# Tuning a minibinder for a bacterial DUF1330 domain-containing protein

The target was a bacterial DUF1330 domain-containing protein: MVEKYVDPTRDAFRTFRSLTSESEIHMLNLIRLRHSALYPEGHERHGQVVSSEDAYRAYGEESRPILKLVGGSIVYSANFELVLIGPESEHWDIVFIAQYPSTDAFVSMVKNPDYQKAVVHRQAAVCTSRLIRLSPKKAGDLFG

The starting minibinder was: NDDIDVSGLSPEEKKEAGKIAFRLLEAVIAYMAANGGGSADSEEDDEALLLFRFIQNLQRQLQ

The two are predicted to dock like this:
Amino acid sequence: MVEKYVDPTRDAFRTFRSLTSESEIHMLNLIRLRHSALYPEGHERHGQVVSSEDAYRAYGEESRPILKLVGGSIVYSANFELVLIGPESEHWDIVFIAQYPSTDAFVSMVKNPDYQKAVVHRQAAVCTSRLIRLSPKKAGDLFG
Amino acid sequence: NDDIDVSGLSPEEKKEAGKIAFRLLEAVIAYMAANGGGSADSEEDDEALLLFRFIQNLQRQLQ
Repeated sequence: MVEKYVDPTRDAFRTFRSLTSESEIHMLNLIRLRHSALYPEGHERHGQVVSSEDAYRAYGEESRPILKLVGGSIVYSANFELVLIGPESEHWDIVFIAQYPSTDAFVSMVKNPDYQKAVVHRQAAVCTSRLIRLSPKKAGDLFG
Repeated sequence: NDDIDVSGLSPEEKKEAGKIAFRLLEAVIAYMAANGGGSADSEEDDEALLLFRFIQNLQRQLQ
């Protein structure tokens, strides 16, 4: 089994769709970038020296109109500094949370052909990642 | 299991298969754009999404 964690598995996506929600969902993104971007054969950037940072930025810029179209937005962004408790080698390069108004909003985004064009940049940039679905709660004290 | 077995392909065959996979991806994208894709309720868009997944998995295995 390939353990890249760049794109969702078929089974994981099926489970995601089964968690139907007409209420806002949050998608927590933990991204580790490749040293340099790796574009597929046939892509205009294949064989070019492209930093993974530039590739991920291209993904962000090209996907932003589709994110807005489905009613999504970035609601949290941070610079990664340290995993204080965890495996010693664990690190992340990009950390953010995107909100979507519903499960169907996320599904519509990934079905969008312009998104599927944009996502080639993400696939070129990302070494490994986590994409974690959350149902948001009101912020409060430590347990609420 | 998302893996596709490409172990019988030479490096040159993998390169050519990669070019074909990318052309297929572009074709599916173009088809959906012409037909107004991106609806969560569309069965046609569900089929296209399966095709994207197949192509993306193939590209990963060919790298």

Every structure and effect on binding below was computed from a structure prediction model's assessment of the interface, and none was measured.

## 1. K15R and Q59H

K15R in binder helix 1 and Q59H in helix 2 brought a large predicted loss against the reference (the best design so far, here the starting one). K15 had rested against the target's E41, and Q59 against neighbouring P40. The model could not place the candidate reliably, leaving it unclear which substitution mattered.

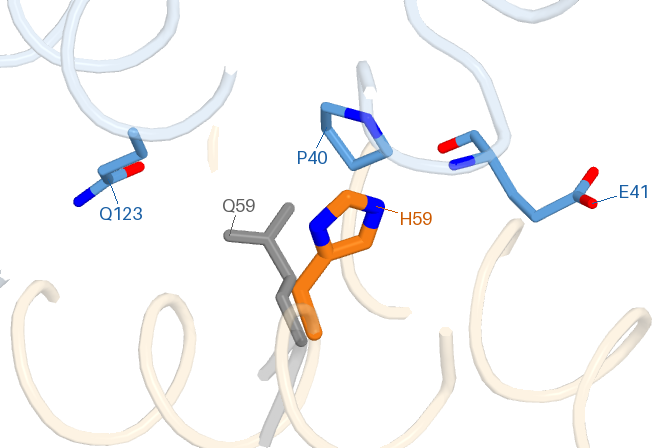
Q59H overlaid on the reference pose near target P40, E41 and Q123, with the old side chain gray, the new one orange and target residues blue. The close-ups each come from a single predicted structure, whose polar contacts are dashed; only those that persist from model to model count as bonds in the text.

## 2. A33M and G38N

With A33M in helix 1 and G38N in the loop between the helices, the binder was far less likely to bind, by the model. A33 had touched target P113, while the G38 backbone hydrogen-bonded to target S108. No dependable pose emerged. Glycine permits backbone angles that other residues resist, so replacing it may have strained the loop.

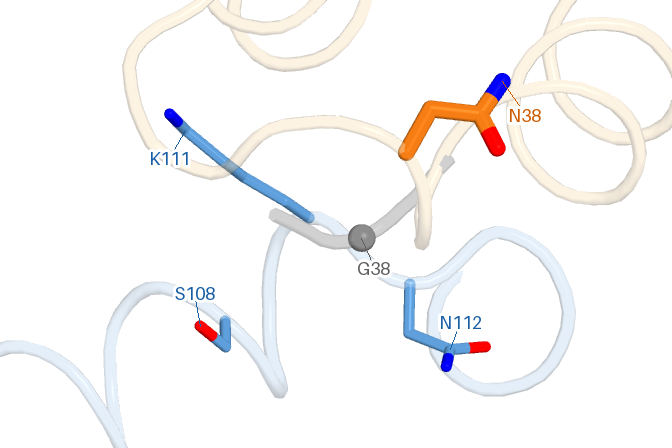
G38N superimposed on the reference pose, beside target S108, K111 and N112.

## 3. R23Y and G38R

R23Y in helix 1 and G38R in the loop were predicted to be highly damaging, and the binder's position became uncertain. R23 had made no lasting contact with the target. That cast more suspicion on losing the glycine, though neither substitution was tested alone.

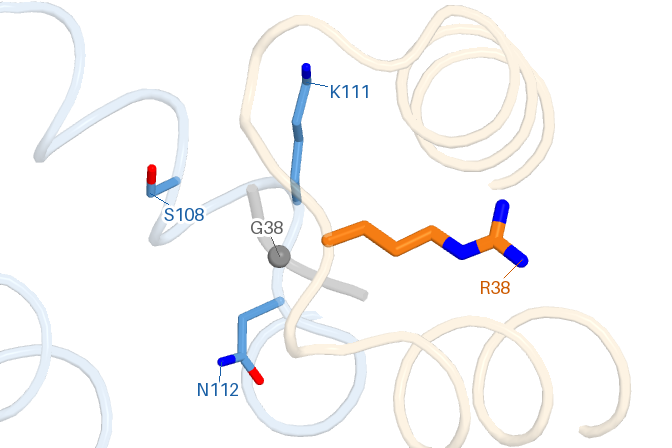
G38R overlaid on the reference pose, near target S108, K111 and N112.

## 4. D2N, F22L, M32I and L49R

Together, D2N, F22L, M32I and L49R were predicted to weaken binding greatly. D2, near the N-terminus, had no stable contact. In helix 1, F22 had covered target P40, G42 and H43, and M32 had met P113. L49 in helix 2 had lain against target F13 and V110, a hydrophobic patch that would presumably resist arginine. No trustworthy pose was available to check this.

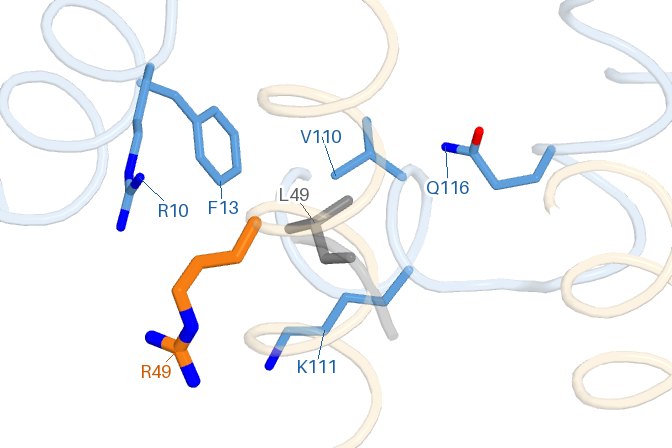
L49R placed on the reference pose among target R10, F13, V110, K111 and Q116.

## 5. D3E and Q56M

D3E near the N-terminus and Q56M in helix 2 were predicted to be tolerated, with little change, and the reference was kept. Position 3 stayed clear of the target. Methionine gave up Q56's hydrogen bond to target Q116, kept contact with Q123 and reached V119, perhaps an even trade of polar for nonpolar contact. The binder's R60 also switched its salt bridge from target D7 to E3.

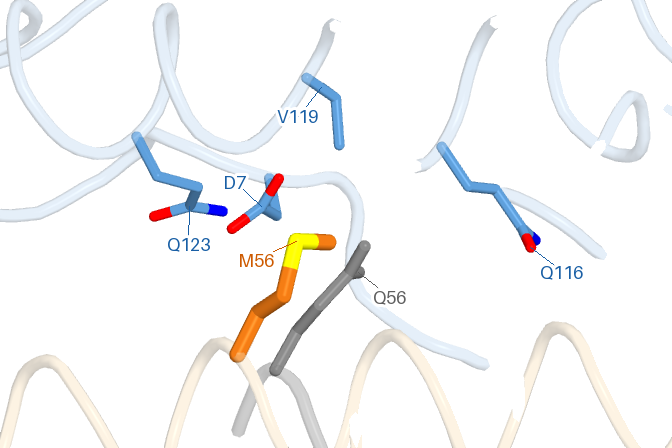
Q56M with target D7, Q116, V119 and Q123.

## 6. G37F, S39R, A40Q and D45Y

The loop substitutions G37F, S39R and A40Q, with D45Y in helix 2, were predicted to destabilize the complex severely. G37 had grazed target P113, and D45 had touched K111. The S39 and A40 backbones had hydrogen-bonded to target K111, with A40 also nestled against D104 and V107. Bulkier residues may not have fitted this close approach, but the pose was too uncertain to tell.

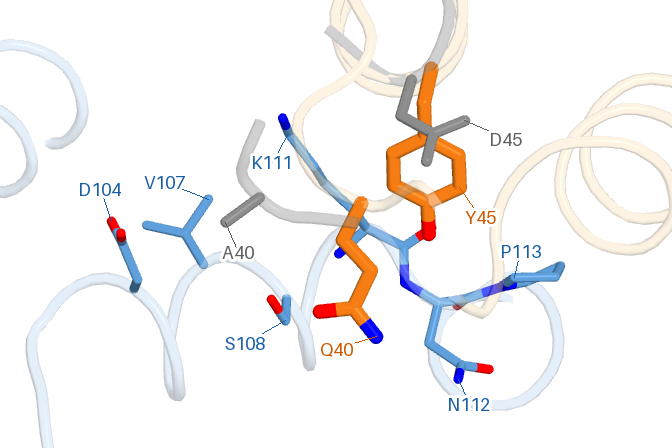
A40Q and D45Y overlaid on the reference pose, near target D104, V107, S108 and K111.

## 7. K15R and A33K

K15R and A33K, both in helix 1, gave a predicted gain, and this candidate became the reference. R15 touched target E41 just as lysine had. K33 kept alanine's contact with target P113 and added a salt bridge to D114, although the binder's G38 lost its hydrogen bond to S108. The new charge pair was the likelier source of the gain, since lysine can lay its carbon chain along a proline and still reach a nearby acid.

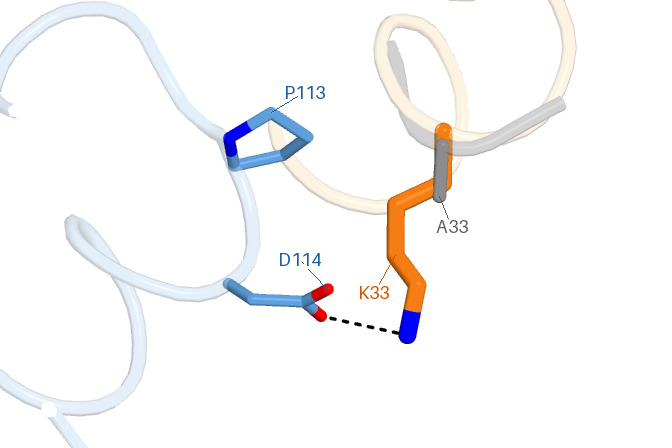
A33K beside target P113 and D114.

## 8. K33A, D46Q, L50E and Q63K

A steep predicted loss followed K33A, D46Q, L50E and Q63K, with no credible pose. The first removed the side chain that had just paired with target D114. In helix 2, D46Q removed the charge behind salt bridges to target R17 and K111. L50 had leaned on target R10, and C-terminal Q63 on L38. Losing those charge pairs was a plausible cause.

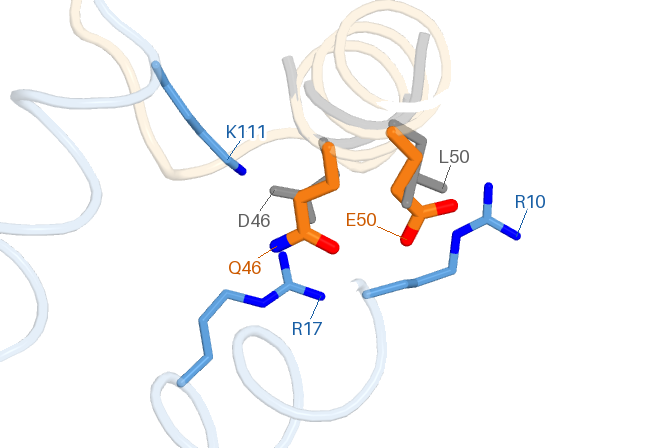
D46Q and L50E with target R10, R17 and K111.

## 9. K33I and Q63F

By the model, K33I and Q63F left the binder much less likely to bind, and its placement was unresolved. Isoleucine could not replace K33's salt bridge to target D114, while phenylalanine put a ring where Q63 had met target L38. Since the starting design had docked without that bridge, its loss alone seemed an incomplete explanation.

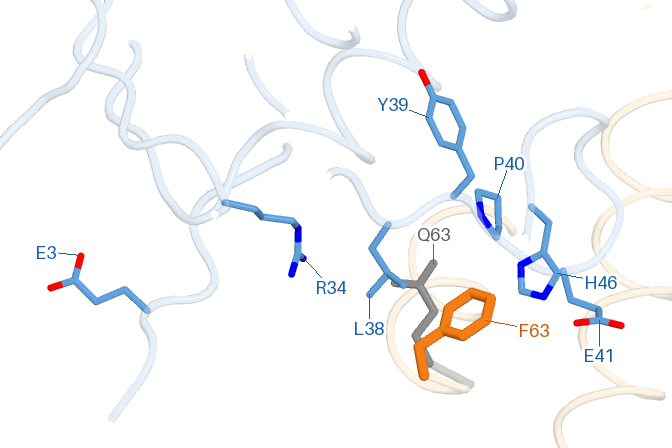
Q63F near target R34, L38, Y39 and P40.

## 10. D2E, M32K, A40D and L49I

D2E, M32K, A40D and L49I were predicted to weaken binding sharply, and gave no reliable complex. D2 had only brushed target R10, and M32 had touched P113. Aspartate at 40 risked repulsion from target D104, while a branched isoleucine at 49 may have fitted target F13 and V110 less well than leucine.

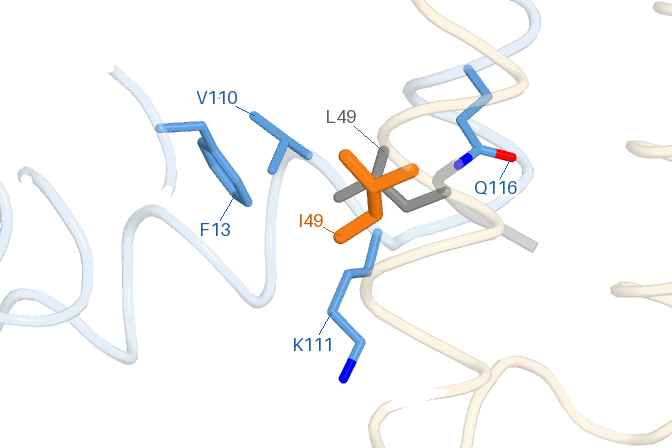
L49I with target F13, V110, K111 and Q116.

## 11. K19R, M32F, L50Q and F52M

K19R and M32F in helix 1, with L50Q and F52M in helix 2, produced a predicted loss. R19 turned a glancing contact with target E41 into a salt bridge, and M52 preserved contact with target Q116. However, F32 and Q50 only skimmed target P113 and R10, respectively, where their predecessors had sat firmly. The looser packing may have outweighed the added bridge.

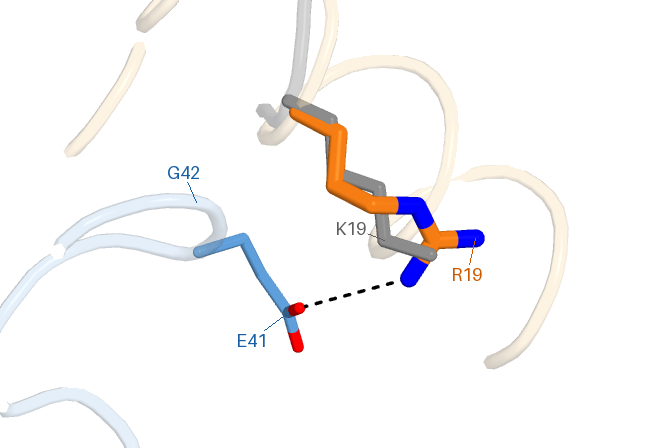
K19R beside target E41 and G42.

## 12. A40D and Q56L

The pair A40D and Q56L was predicted to be very damaging, leaving the pose undetermined. Leucine could not reproduce Q56's side-chain hydrogen bonds to target Q116 and Q123. Methionine had been tolerated there, however, which pointed toward A40D and the acid it placed by target D104.

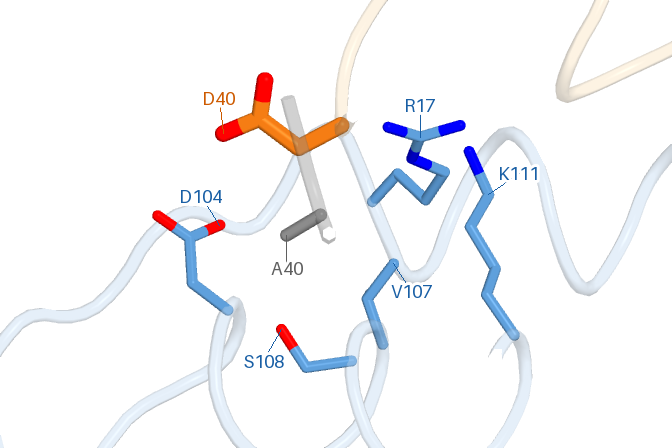
A40D among target R17, D104, V107, S108 and K111.

## 13. D2Y and F22Q

D2Y and F22Q were predicted to destabilize the complex greatly, and no convincing pose remained. D2 had been marginal, whereas the F22 ring had spread across target P40, G42 and H43. As with leucine earlier, glutamine may have been unable to replace that broad, flat surface.

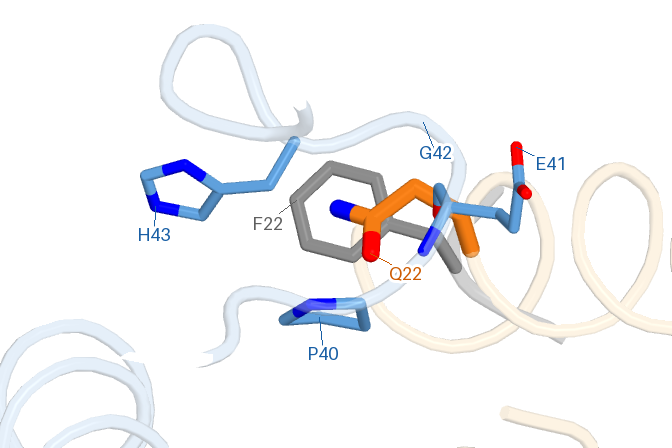
F22Q overlaid on the reference pose, by target P40, E41, G42 and H43.

## 14. A40G, D45E, D46S and L50Y

For A40G, D45E, D46S and L50Y, the predicted loss was large and the docking uncertain. Glycine removed the methyl group facing target D104 and V107, and serine removed the charge paired with target R17 and K111. The other substitutions enlarged residues touching target K111 and R10. Their separate effects could not be untangled.

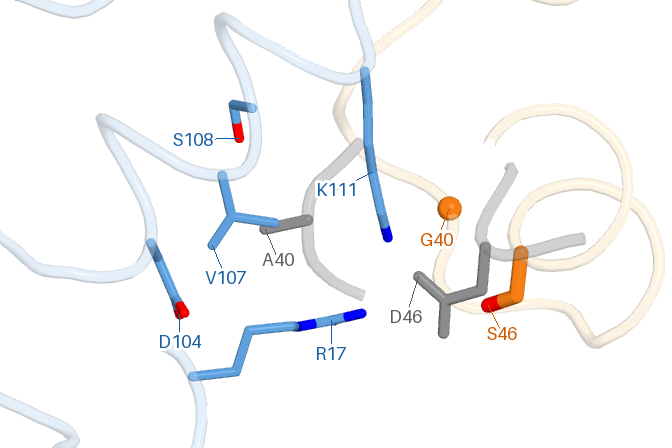
A40G and D46S placed on the reference pose, near target R17, D104, V107 and K111.

## 15. R15K, M32R, A48L and R53W

R15K and M32R in helix 1, with A48L and R53W in helix 2, were predicted to strengthen binding, and all were carried forward. Where R53 had touched target P8, tryptophan spanned D7, P8, F13 and V110, its broad ring apparently suiting this largely nonpolar patch. R32 kept contact with target P113 and added a hydrogen bond to the K111 backbone. K15 still met target E41, and L48 made no steady contact.

Elsewhere, the binder's E47 gained salt bridges to target R10 and R14, and its D3 paired with target K4, while A40 lost backbone hydrogen bonds to S108 and K111. W53 and R32 looked like the main contributors, but neither was isolated.

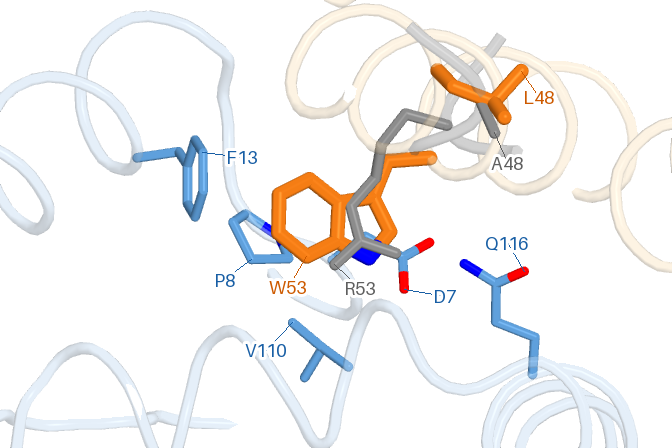
R53W and A48L, shown with target D7, P8, F13, V110 and Q116.

## 16. D45N and Q56L

D45N and Q56L left predicted binding about the same, so the reference stood. N45 still touched target K111 but lost the salt bridge. L56 gave up hydrogen bonding to target Q123 while lying against it and D7, and the binder's F22 reached target V120. This tolerance, albeit in a newer design, further implicated A40D in candidate 12.

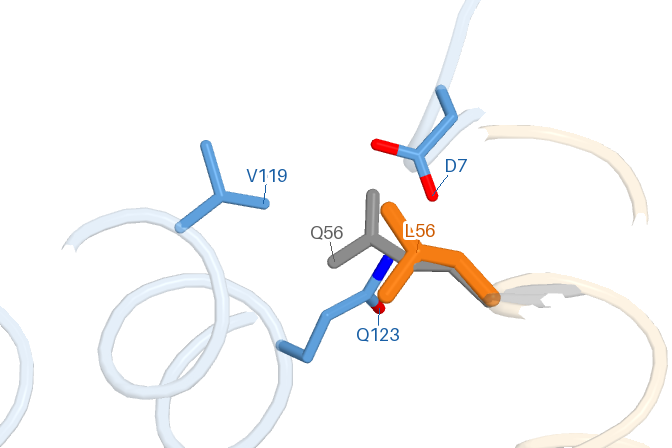
Q56L with target D7, V119 and Q123.

## 17. N1Q, L50F, Q56L and Q59I

N1Q at the N-terminus, plus L50F, Q56L and Q59I in helix 2, was predicted to be advantageous, making this the new reference. F50 extended leucine's contacts with target R10 and F13 to R14, plausibly because aromatic rings sit well against both arginines and other rings. L56 kept a backbone hydrogen bond to target Q123, I59 offered a nonpolar surface to target P40, and Q1 made no lasting contact. The binder's K19 and F22 also settled against target E41 and V120, respectively. No single substitution could take the credit.

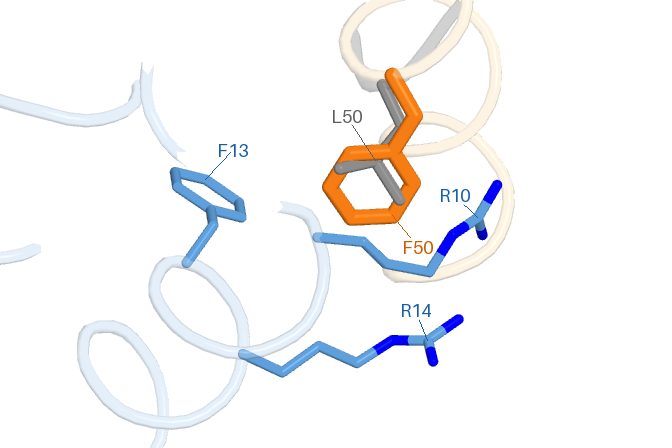
L50F against target R10, F13 and R14.

## 18. D3N, A40M, F50V and L56Y

With D3N, A40M, F50V and L56Y, the binder was less likely to bind, by the model. N3 lost the salt bridge to target K4. M40 lost alanine's contacts with target R17, D104 and V107 and merely grazed K111, suggesting it was too large for the site. The smaller V50 reached only target R10, and Y56 touched target Q123 without the backbone hydrogen bond.

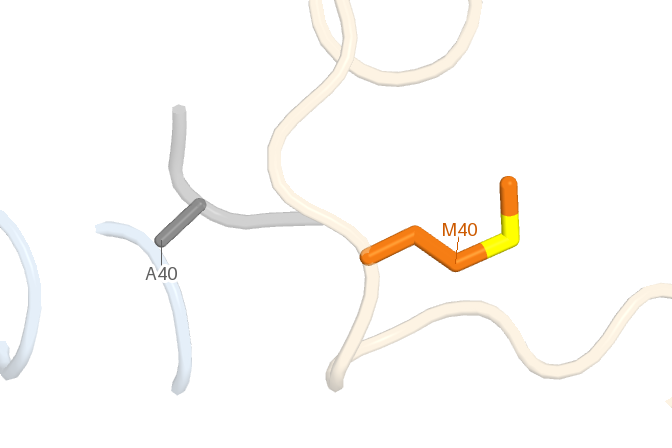
A40M with the old binder overlaid on the new pose, where no target residue is close enough to draw.

## 19. A40G, S42R, I59N and R60K

A40G and S42R in the loop, with I59N and R60K in helix 2, were predicted to weaken binding. G40 no longer held the target, and R42 lost a backbone hydrogen bond to target K111 while bringing positive charge near R17. N59 still touched target P40. K60 gained a salt bridge to target E3 and a hydrogen bond to the Q123 backbone, but lost arginine's bonds to the V126 and C127 backbone. The loop's loosened grip was one likely cause.

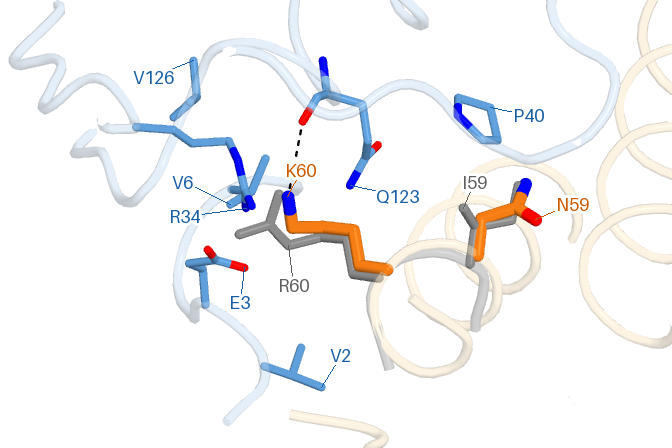
R60K and I59N near target E3, V6, R34, P40, Q123 and V126.

## What the predictions favor

Candidate 17 was the best design, with a confidently modelled interface and a large predicted gain over the start. It carried N1Q, M32R, A33K, A48L, L50F, R53W, Q56L and Q59I: QDDIDVSGLSPEEKKEAGKIAFRLLEAVIAYRKANGGGSADSEEDDELLFLFWFILNLIRQLQ

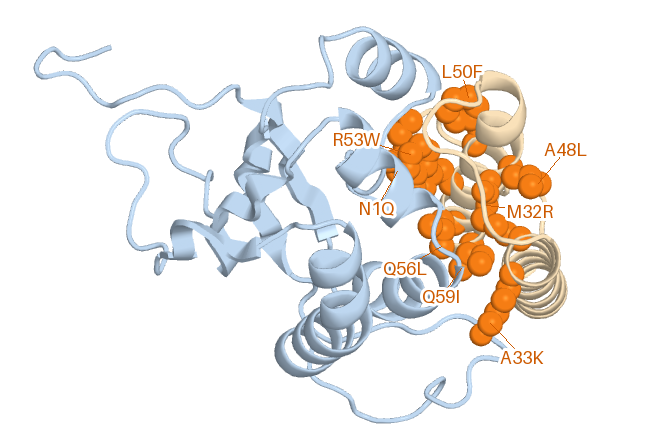
The final complex, with the target pale blue, the binder pale orange and side chains that differ from the start as orange spheres.

Because substitutions always came in groups, these preferences are inferences. In helix 2, the predictions favor nonpolar L49, F50 and W53 around the target's F13, flanked by acidic D46 and E47 facing its R10, R14, R17 and K111. Further along, L56 and I59 suited target Q123 and P40, and R60 reached the target backbone. In helix 1, they favor aromatic F22 over target P40 to H43, and long, basic R32 and K33 across target P113, reaching the K111 backbone and D114.

The connecting loop fared best with G38 and A40 intact. The predictions argue against bulk or negative charge at 40, removing its methyl group, neutralizing D46, or replacing F22 or L49. At 50, smaller or polar residues, even tyrosine, appeared only in candidates predicted to bind more weakly.